The surface this binder covered was mostly helical, with hydrophobic stretches near both ends of the target chain and a more polar patch of serine, threonine and glutamate. The target was an HTH marR-type domain-containing protein from Asticcacaulis, and the binder was a three-helix, 67-residue minibinder.

Target sequence: MHDPVEIAARFQNIATRLLRQARVLDEGSSITSAQYSTLSTLFSHPGLPLTELAAFEMVSHPTMSRTVSALIKQGLIVSAKDSQDRRAVRLSLSEAGKVAYQQVYAKRLAIIGAVLKRLKPETVADLLDNFEQLMGKPDS

Starting binder: SRRSLTLKQVFSAAALIALWALATGKFRRAERKLDELYERFRPNADPEDVRIFREAAESLKREFRAQ

Computed backbone of the complex, before any changes:
């Protein structure tokens, strides 16, 4: 009943279809997945300097700088000089940036919710219990 | 203290990592979470199950990188 090969094949099929659905959603969006991740981080942690944002995003400083520059040009991120260190720049979302983040977040949650609705509540509970046992509770 | 992981449990956790990555957009961090999951599964698991999960996890990481 729980053939390992069948489990792996079913996992692969579901995961691939879900992630490709998200890519199609992103292709219709004005922001990339990397830009969305950056907006998500600044939504939760307003005022991060570029170096800390790059570490949070697990990308190089030049890559983060290019992403931030594009988002500033789109009017989604604002920069301000640090009141205690005028050479430091602090990054936060503009009001348009908050709206753009929240719109993509809502669409991504809708995709996830559609998948979870097809599962029995006890199956969803089992998935969450297994995840917390393996990885600790999600708090970041 | 941790207990042994079944193949079903580790695939369930991998599925939740994928859902979490989709919600947050943090696909690079999701790759790290998959690597950590693999290292927790590998030591006490049947070698054939380890091979099967490793191949699936590598495939999922390729999907994360395509995002």
């Amino acid at each position: 009943m729980h053939d390992p090969v069948e489990i792996a094949a079913r996992f692969q099929n579901i995961a691939t279809r879900l992630l490709r659905q998200a890519r199609v959603l992103d292709e219709g969006s004005s922001i990339t997945s990397a830009q969305y991740s950056t907006l998500s981080t600044l939504f939760s942690h307003p005022g991060l300097p570029l170096t800390e944002l790059a570490a949070f995003e697990m990308v190089s400083h030049p890559t983060m700088s290019r992403t931030v520059s594009a988002l500033i040009k789109q009017g989604l991120i604002v920069s301000a000089k640090d009141s205690q260190d005028r050479r430091a720049v602090r990054l936060s979302l503009s009001e348009a940036g908050k709206v753009a983040y929240q719109q993509v977040y809502a669409k991504r949650l809708a995709i996830i919710g559609a998948v979870l609705k097809r599962l029995k509540p006890e199956t969803v509970a089992d998935l969450l219990d297994n995840f917390e046992q393996l990885m600790g509770k999600p708090d970041s | 203290s941790r207990r042994s992981l079944t193949l079903k449990q580790v695939f369930s956790a991998a599925a939740l990592i994928a859902l979490w990555a989709l919600a947050t957009g943090k696909f690079r961090r999701a790759e790290r979470k998959l690597d950590e999951l693999y290292e927790r599964f590998r030591p006490n698991a049947d070698p054939e199950d380890v091979r099967i999960f490793r191949e699936a996890a590598e495939s999922l990481k390729r999907e994360f990188r395509a995002q």

The structures and binding effects here were all computed, and it would take experiments to confirm them. Every mutation was in the binder, and each mutant was built on the best design so far.

## Mutant 1: S12G, L16A, A23G

With S12G, L16A and A23G in helix 1, predicted affinity stayed about level, so the starting design was retained. Alanine 16 still reached target F131 but lost L127 and L128, suggesting those contacts were dispensable. Glycine 23 preserved the backbone hydrogen bond to target Y36, which needed no side chain.

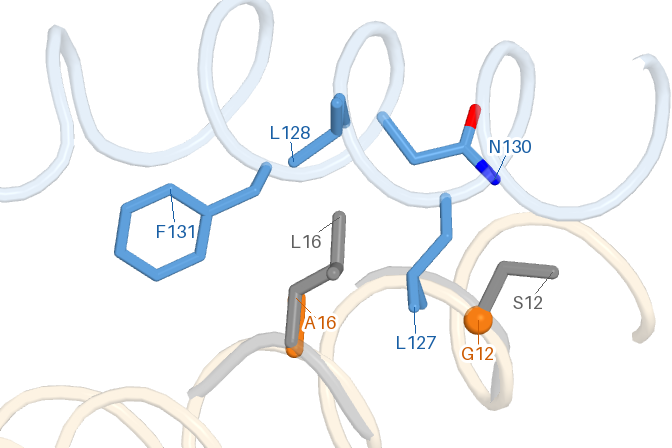
L16A and S12G, with old side chains in gray and new in orange, beside target L127, L128, N130 and F131 in blue. Each close-up shows one of several predicted models, with close polar atoms joined by dashes; some don't hold up in repeat predictions, and the text doesn't count them.

## Mutant 2: I17V, A23V, K26R

Predicted affinity fell with I17V, A23V and K26R. In the loop after helix 1, arginine 26 kept lysine's hydrogen bond to target T41 but lost the bonds to S37 and the salt bridge to E57. The shorter valine 17 only grazed target F131. These losses may have outweighed valine 23's new contact with target Y105.

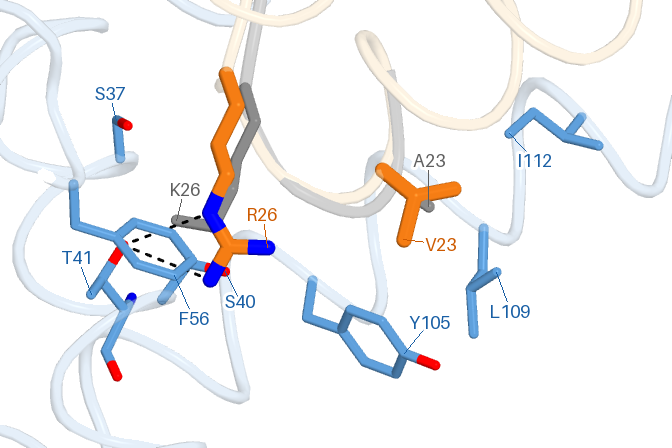
K26R and A23V near target S37, T41, F56 and Y105.

## Mutant 3: Q9L, S12K

Q9L and S12K, both in helix 1, left predicted affinity essentially unchanged and were dropped. The original residues had hardly reached the target. Leucine 9 now lay against target N130 and L134, and lysine 12 formed a salt bridge with target D126, yet the added contacts brought no evident benefit.

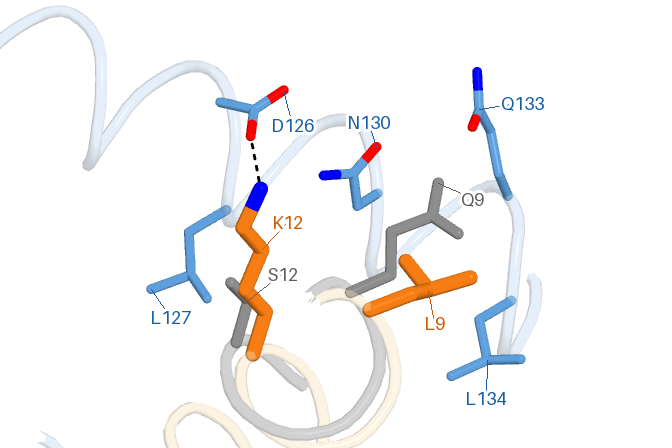
S12K and Q9L with target D126, L127, N130 and L134.

## Mutant 4: R3P, L16A, A56V

Combining R3P, L16A and A56V made little difference to predicted affinity, and none was kept. Valine 56 in helix 3 added target A8 and Q12 to alanine's contact with F11. That gain may have been offset as proline 3 lost a hydrogen bond to target Q133 and alanine 16 again lost target L127 and L128.

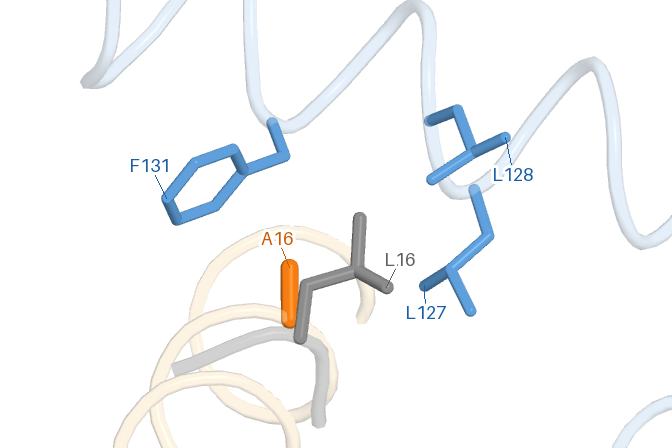
L16A opposite target L127, L128 and F131.

## Mutant 5: S12Q, L16V, L22E

S12Q, L16V and L22E came next, and predicted affinity fell. Binder L22, near the end of helix 1, had nestled among target L18, A22 and I112. Glutamate lost L18 and put a charge in nonpolar surroundings, a plausible cost. Valine 16 also lost target L128, while glutamine 12 met target L127.

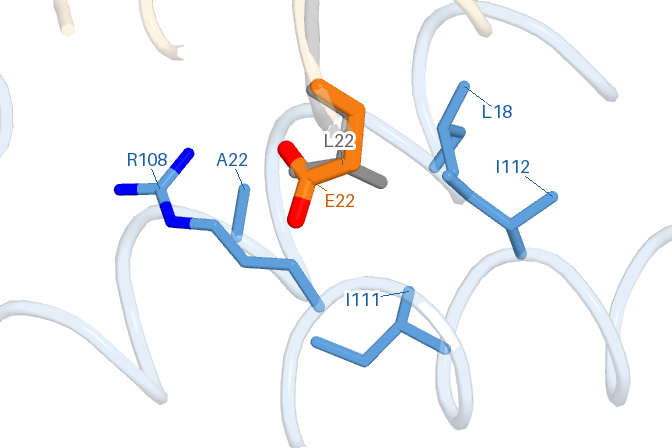
L22E among target L18, A22, R108 and I112.

## Mutant 6: F11S, R40M, A66P

Predicted affinity held steady with F11S, R40M and A66P, so the starting design remained. Serine 11 lost target I7 but still touched A8 and F11, while methionine 40 in helix 2 settled against target L134. The binder's aromatic ring at position 11 therefore seemed replaceable.

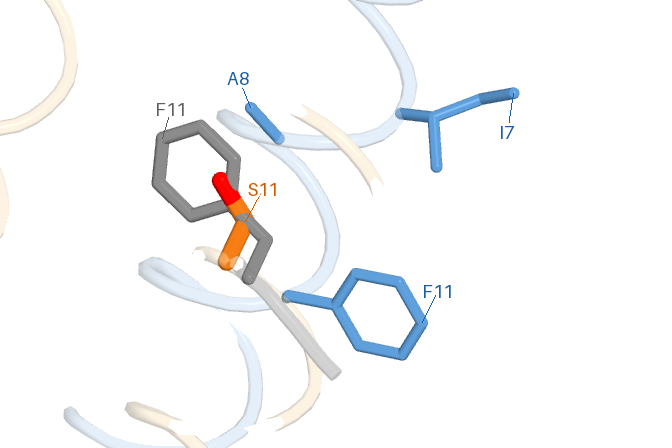
Binder F11S facing target I7, A8 and F11.

## Mutant 7: K8L, F11L, K26H

With K8L, F11L and K26H, predicted affinity rose, making this the best design so far. Histidine 26 gave up the salt bridge to target E57, but hydrogen-bonded to S37 and fitted against S37, S40, T41 and F56. A compact polar ring may have suited this patch better than flexible lysine or arginine. Leucine 11 kept target A8 and F11, and leucine 8 brushed target I7, so either could also have contributed.

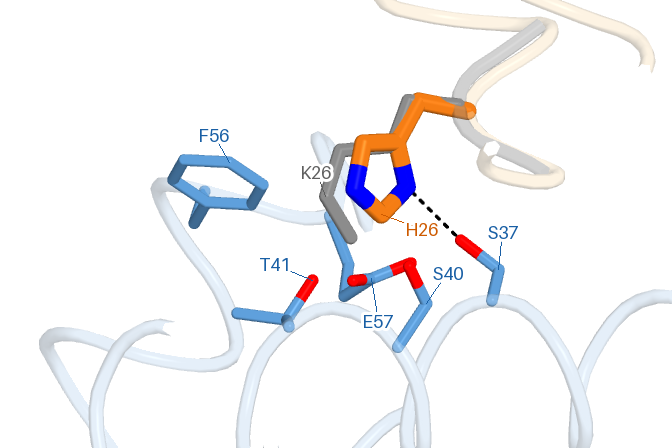
K26H beside target S37, S40, T41, F56 and E57.

## Mutant 8: L22E, R28Y, K33R

L22E, R28Y and K33R brought a steep fall in predicted affinity. Glutamate 22 kept the backbone hydrogen bond to target R108 but lost its packing against A22 and R108, again suggesting a poor site for a carboxylate. In helix 2, tyrosine 28 lost target M58 and arginine 33 loosened the contact with target M135.

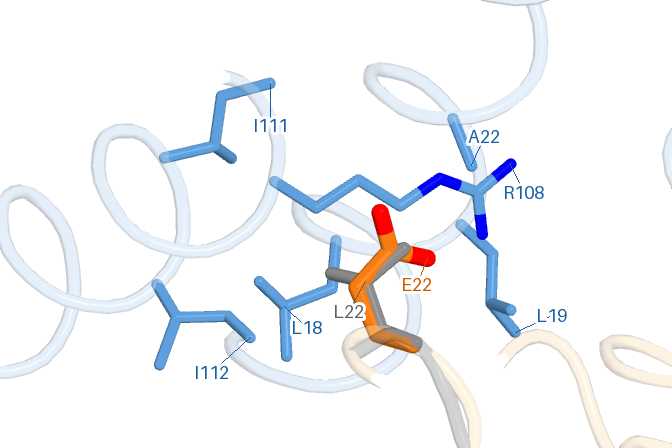
L22E with target L18, A22, R108 and I112.

## Mutant 9: D49L, A56V

Predicted affinity rose with the helix 3 mutations D49L and A56V, and both were carried forward. Leucine 49 reached target P4, where aspartate had made no lasting contact, and valine 56 rested on target A8 and F11. Both plausibly extended the hydrophobic cover of the target's first helix, although A56V had brought no net gain in mutant 4.

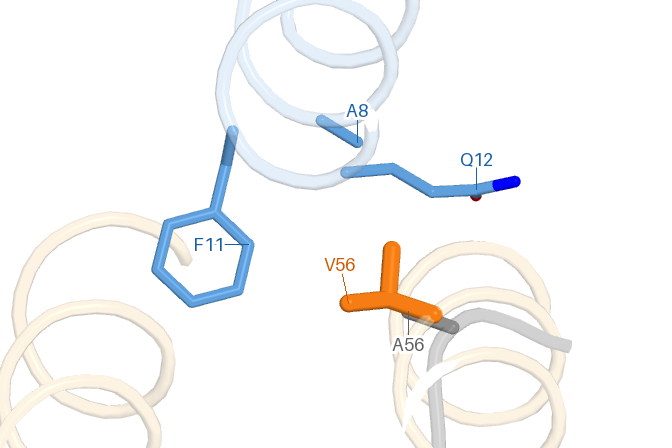
A56V against target A8, F11 and Q12.

## Mutant 10: L7V, R29L, Q67D

After L7V, R29L and Q67D, predicted affinity fell. At the binder's C-terminus, aspartate lost glutamine's hydrogen bonds to target L19 and S33 and its contact with R23. Leucine 29 scarcely reached target F56 and M58, where the longer arginine had lain. Valine 7 kept the same partners, so the other two mutations were likelier causes.

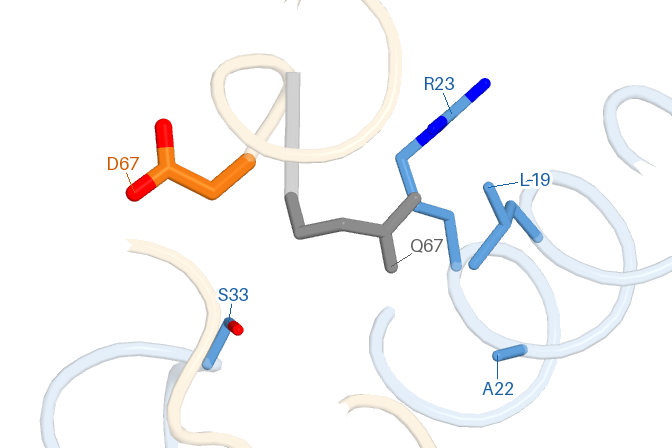
Q67D near target L19, R23 and S33.

## Mutant 11: A14L, L22F

A14L and L22F enlarged two helix 1 side chains, and predicted affinity fell. Phenylalanine 22 kept leucine's partners and added packing against target Q21 and R108, while position 14 stayed on target F11. Elsewhere, binder I17 lost target F131 and binder R40 lost its hydrogen bond to target L134. The added bulk may have shifted how the binder sat.

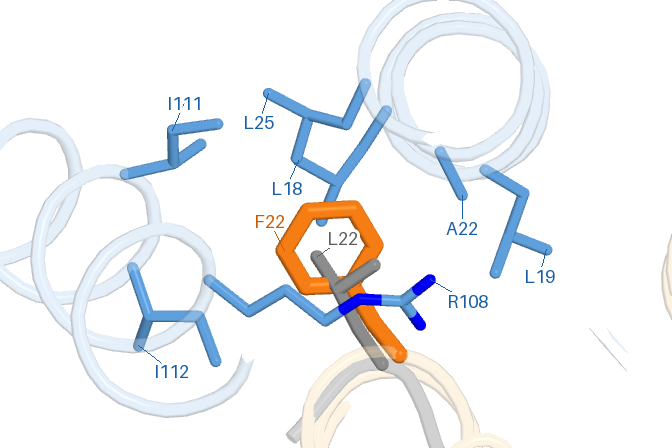
L22F among target L18, A22, R108, I111 and I112.

## Mutant 12: S12G, L22I

S12G with L22I produced a rise in predicted affinity and became the best design so far. Isoleucine 22 traded target I111 for packing against L19 and R108, keeping L18, A22 and I112. Glycine 12 gave up a hydrogen bond to target N130. Isoleucine's branching may have fitted the site better, though the two mutations were not tested separately.

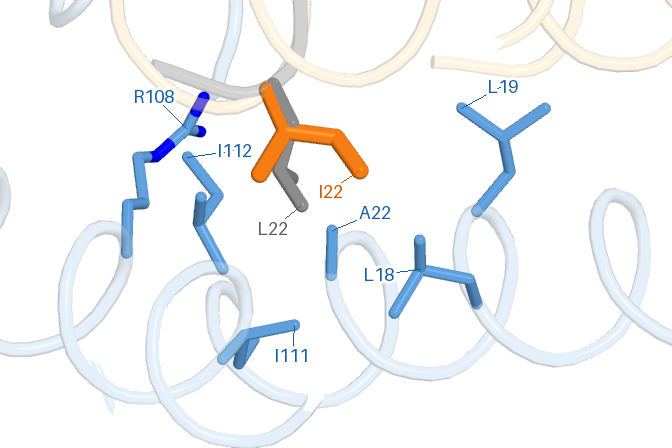
L22I surrounded by target L18, L19, A22, R108 and I112.

## Mutant 13: I22A, E55I

Predicted affinity fell sharply with I22A and E55I. Alanine 22 retained only the backbone hydrogen bond to target R108, losing all of isoleucine's packing. Position 55 in helix 3 had little target contact to lose, so the vacated hydrophobic site was the more likely explanation.

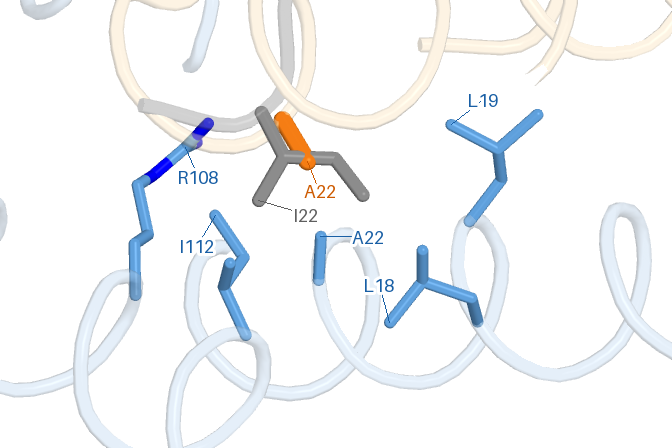
I22A with target L18, L19, A22, R108 and I112.

## Mutant 14: L37A, E63D

L37A and E63D shortened two side chains, and predicted affinity fell. Aspartate 63 in helix 3 hydrogen-bonded to target T16 but lost glutamate's salt bridges to R20 and R23, presumably for lack of reach. In helix 2, alanine 37 kept target M135 but lost L134.

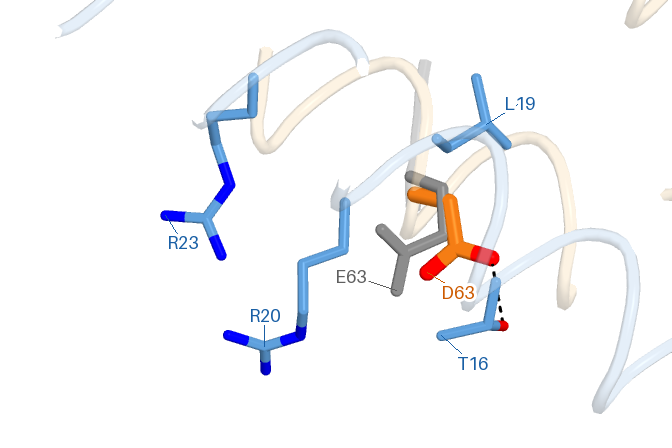
E63D beside target T16, L19, R20 and R23.

## Mutant 15: A15K, F27Q

With A15K and F27Q, predicted affinity fell a long way. Binder F27, at the start of helix 2, had covered target L19, whereas glutamine found no stable partner. Lysine 15 still met target F11 but brought a long, charged chain to a spot that had held a methyl group. Either could have been costly.

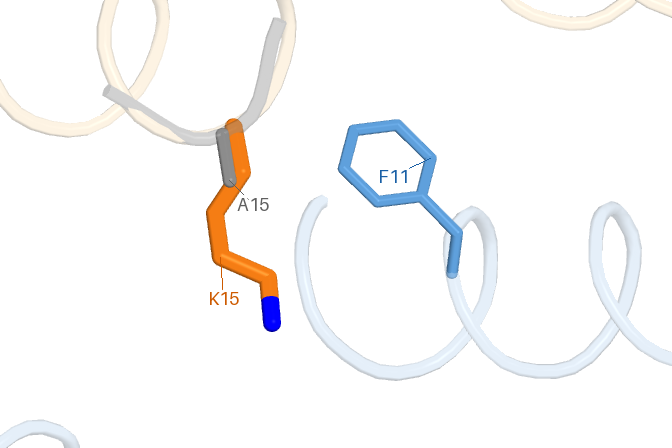
A15K next to target F11.

## Mutant 16: A13V, I52Y, V56E

A13V, I52Y and V56E led to a fall in predicted affinity. Valine 13 added target N130 and L134, while binder Q9 lost its hydrogen bonds to target N130. Positions 52 and 56 kept their partners, so contacts alone did not settle the cause. Placing charged glutamate 56 against nonpolar target A8 and F11 was one plausible penalty.

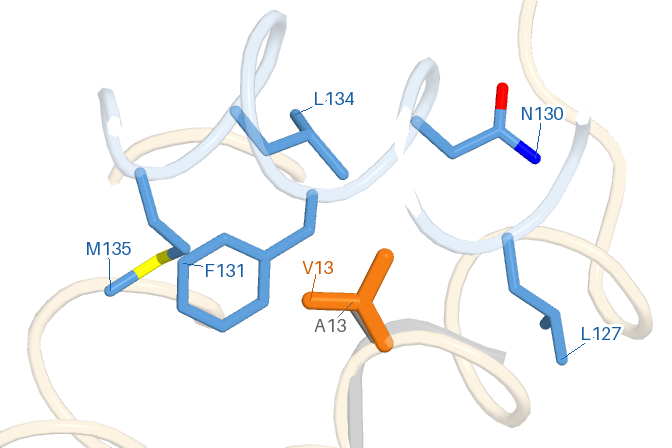
A13V near target N130, F131 and L134.

## The final design and the target's preferences

Mutant 12 was the best overall, with predicted affinity far above the start. It carried K8L, F11L, S12G, L22I, K26H, D49L and A56V.

Final binder: SRRSLTLLQVLGAAALIALWAIATGHFRRAERKLDELYERFRPNADPELVRIFREVAESLKREFRAQ

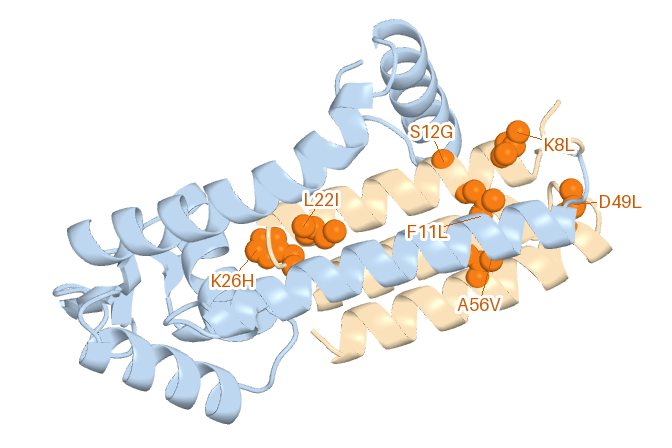
The final complex, with the target in pale blue, the binder in pale orange and the side chains changed from the start as orange spheres.

Because mutations always came in groups, the preferences at single positions remained inferences. The predictions most consistently favored a medium-sized aliphatic residue at binder position 22, especially isoleucine, among target L18, L19, A22 and I112. They also favored binder H26 at the polar patch around target S37, and hydrophobic binder L49 and V56 along the target's first helix. Binder A15, F27 and L37 looked worth keeping against nonpolar surface, as did E63 for reaching the target's arginines and R29 and Q67 for their reach and hydrogen bonding, respectively.

Binder positions 11, 12 and 16 tolerated smaller residues. The predictions disfavored designs with charge at binder positions 15, 22 or 56, alanine or phenylalanine at 22, a polar residue at 27, or shorter side chains at 37 and 63.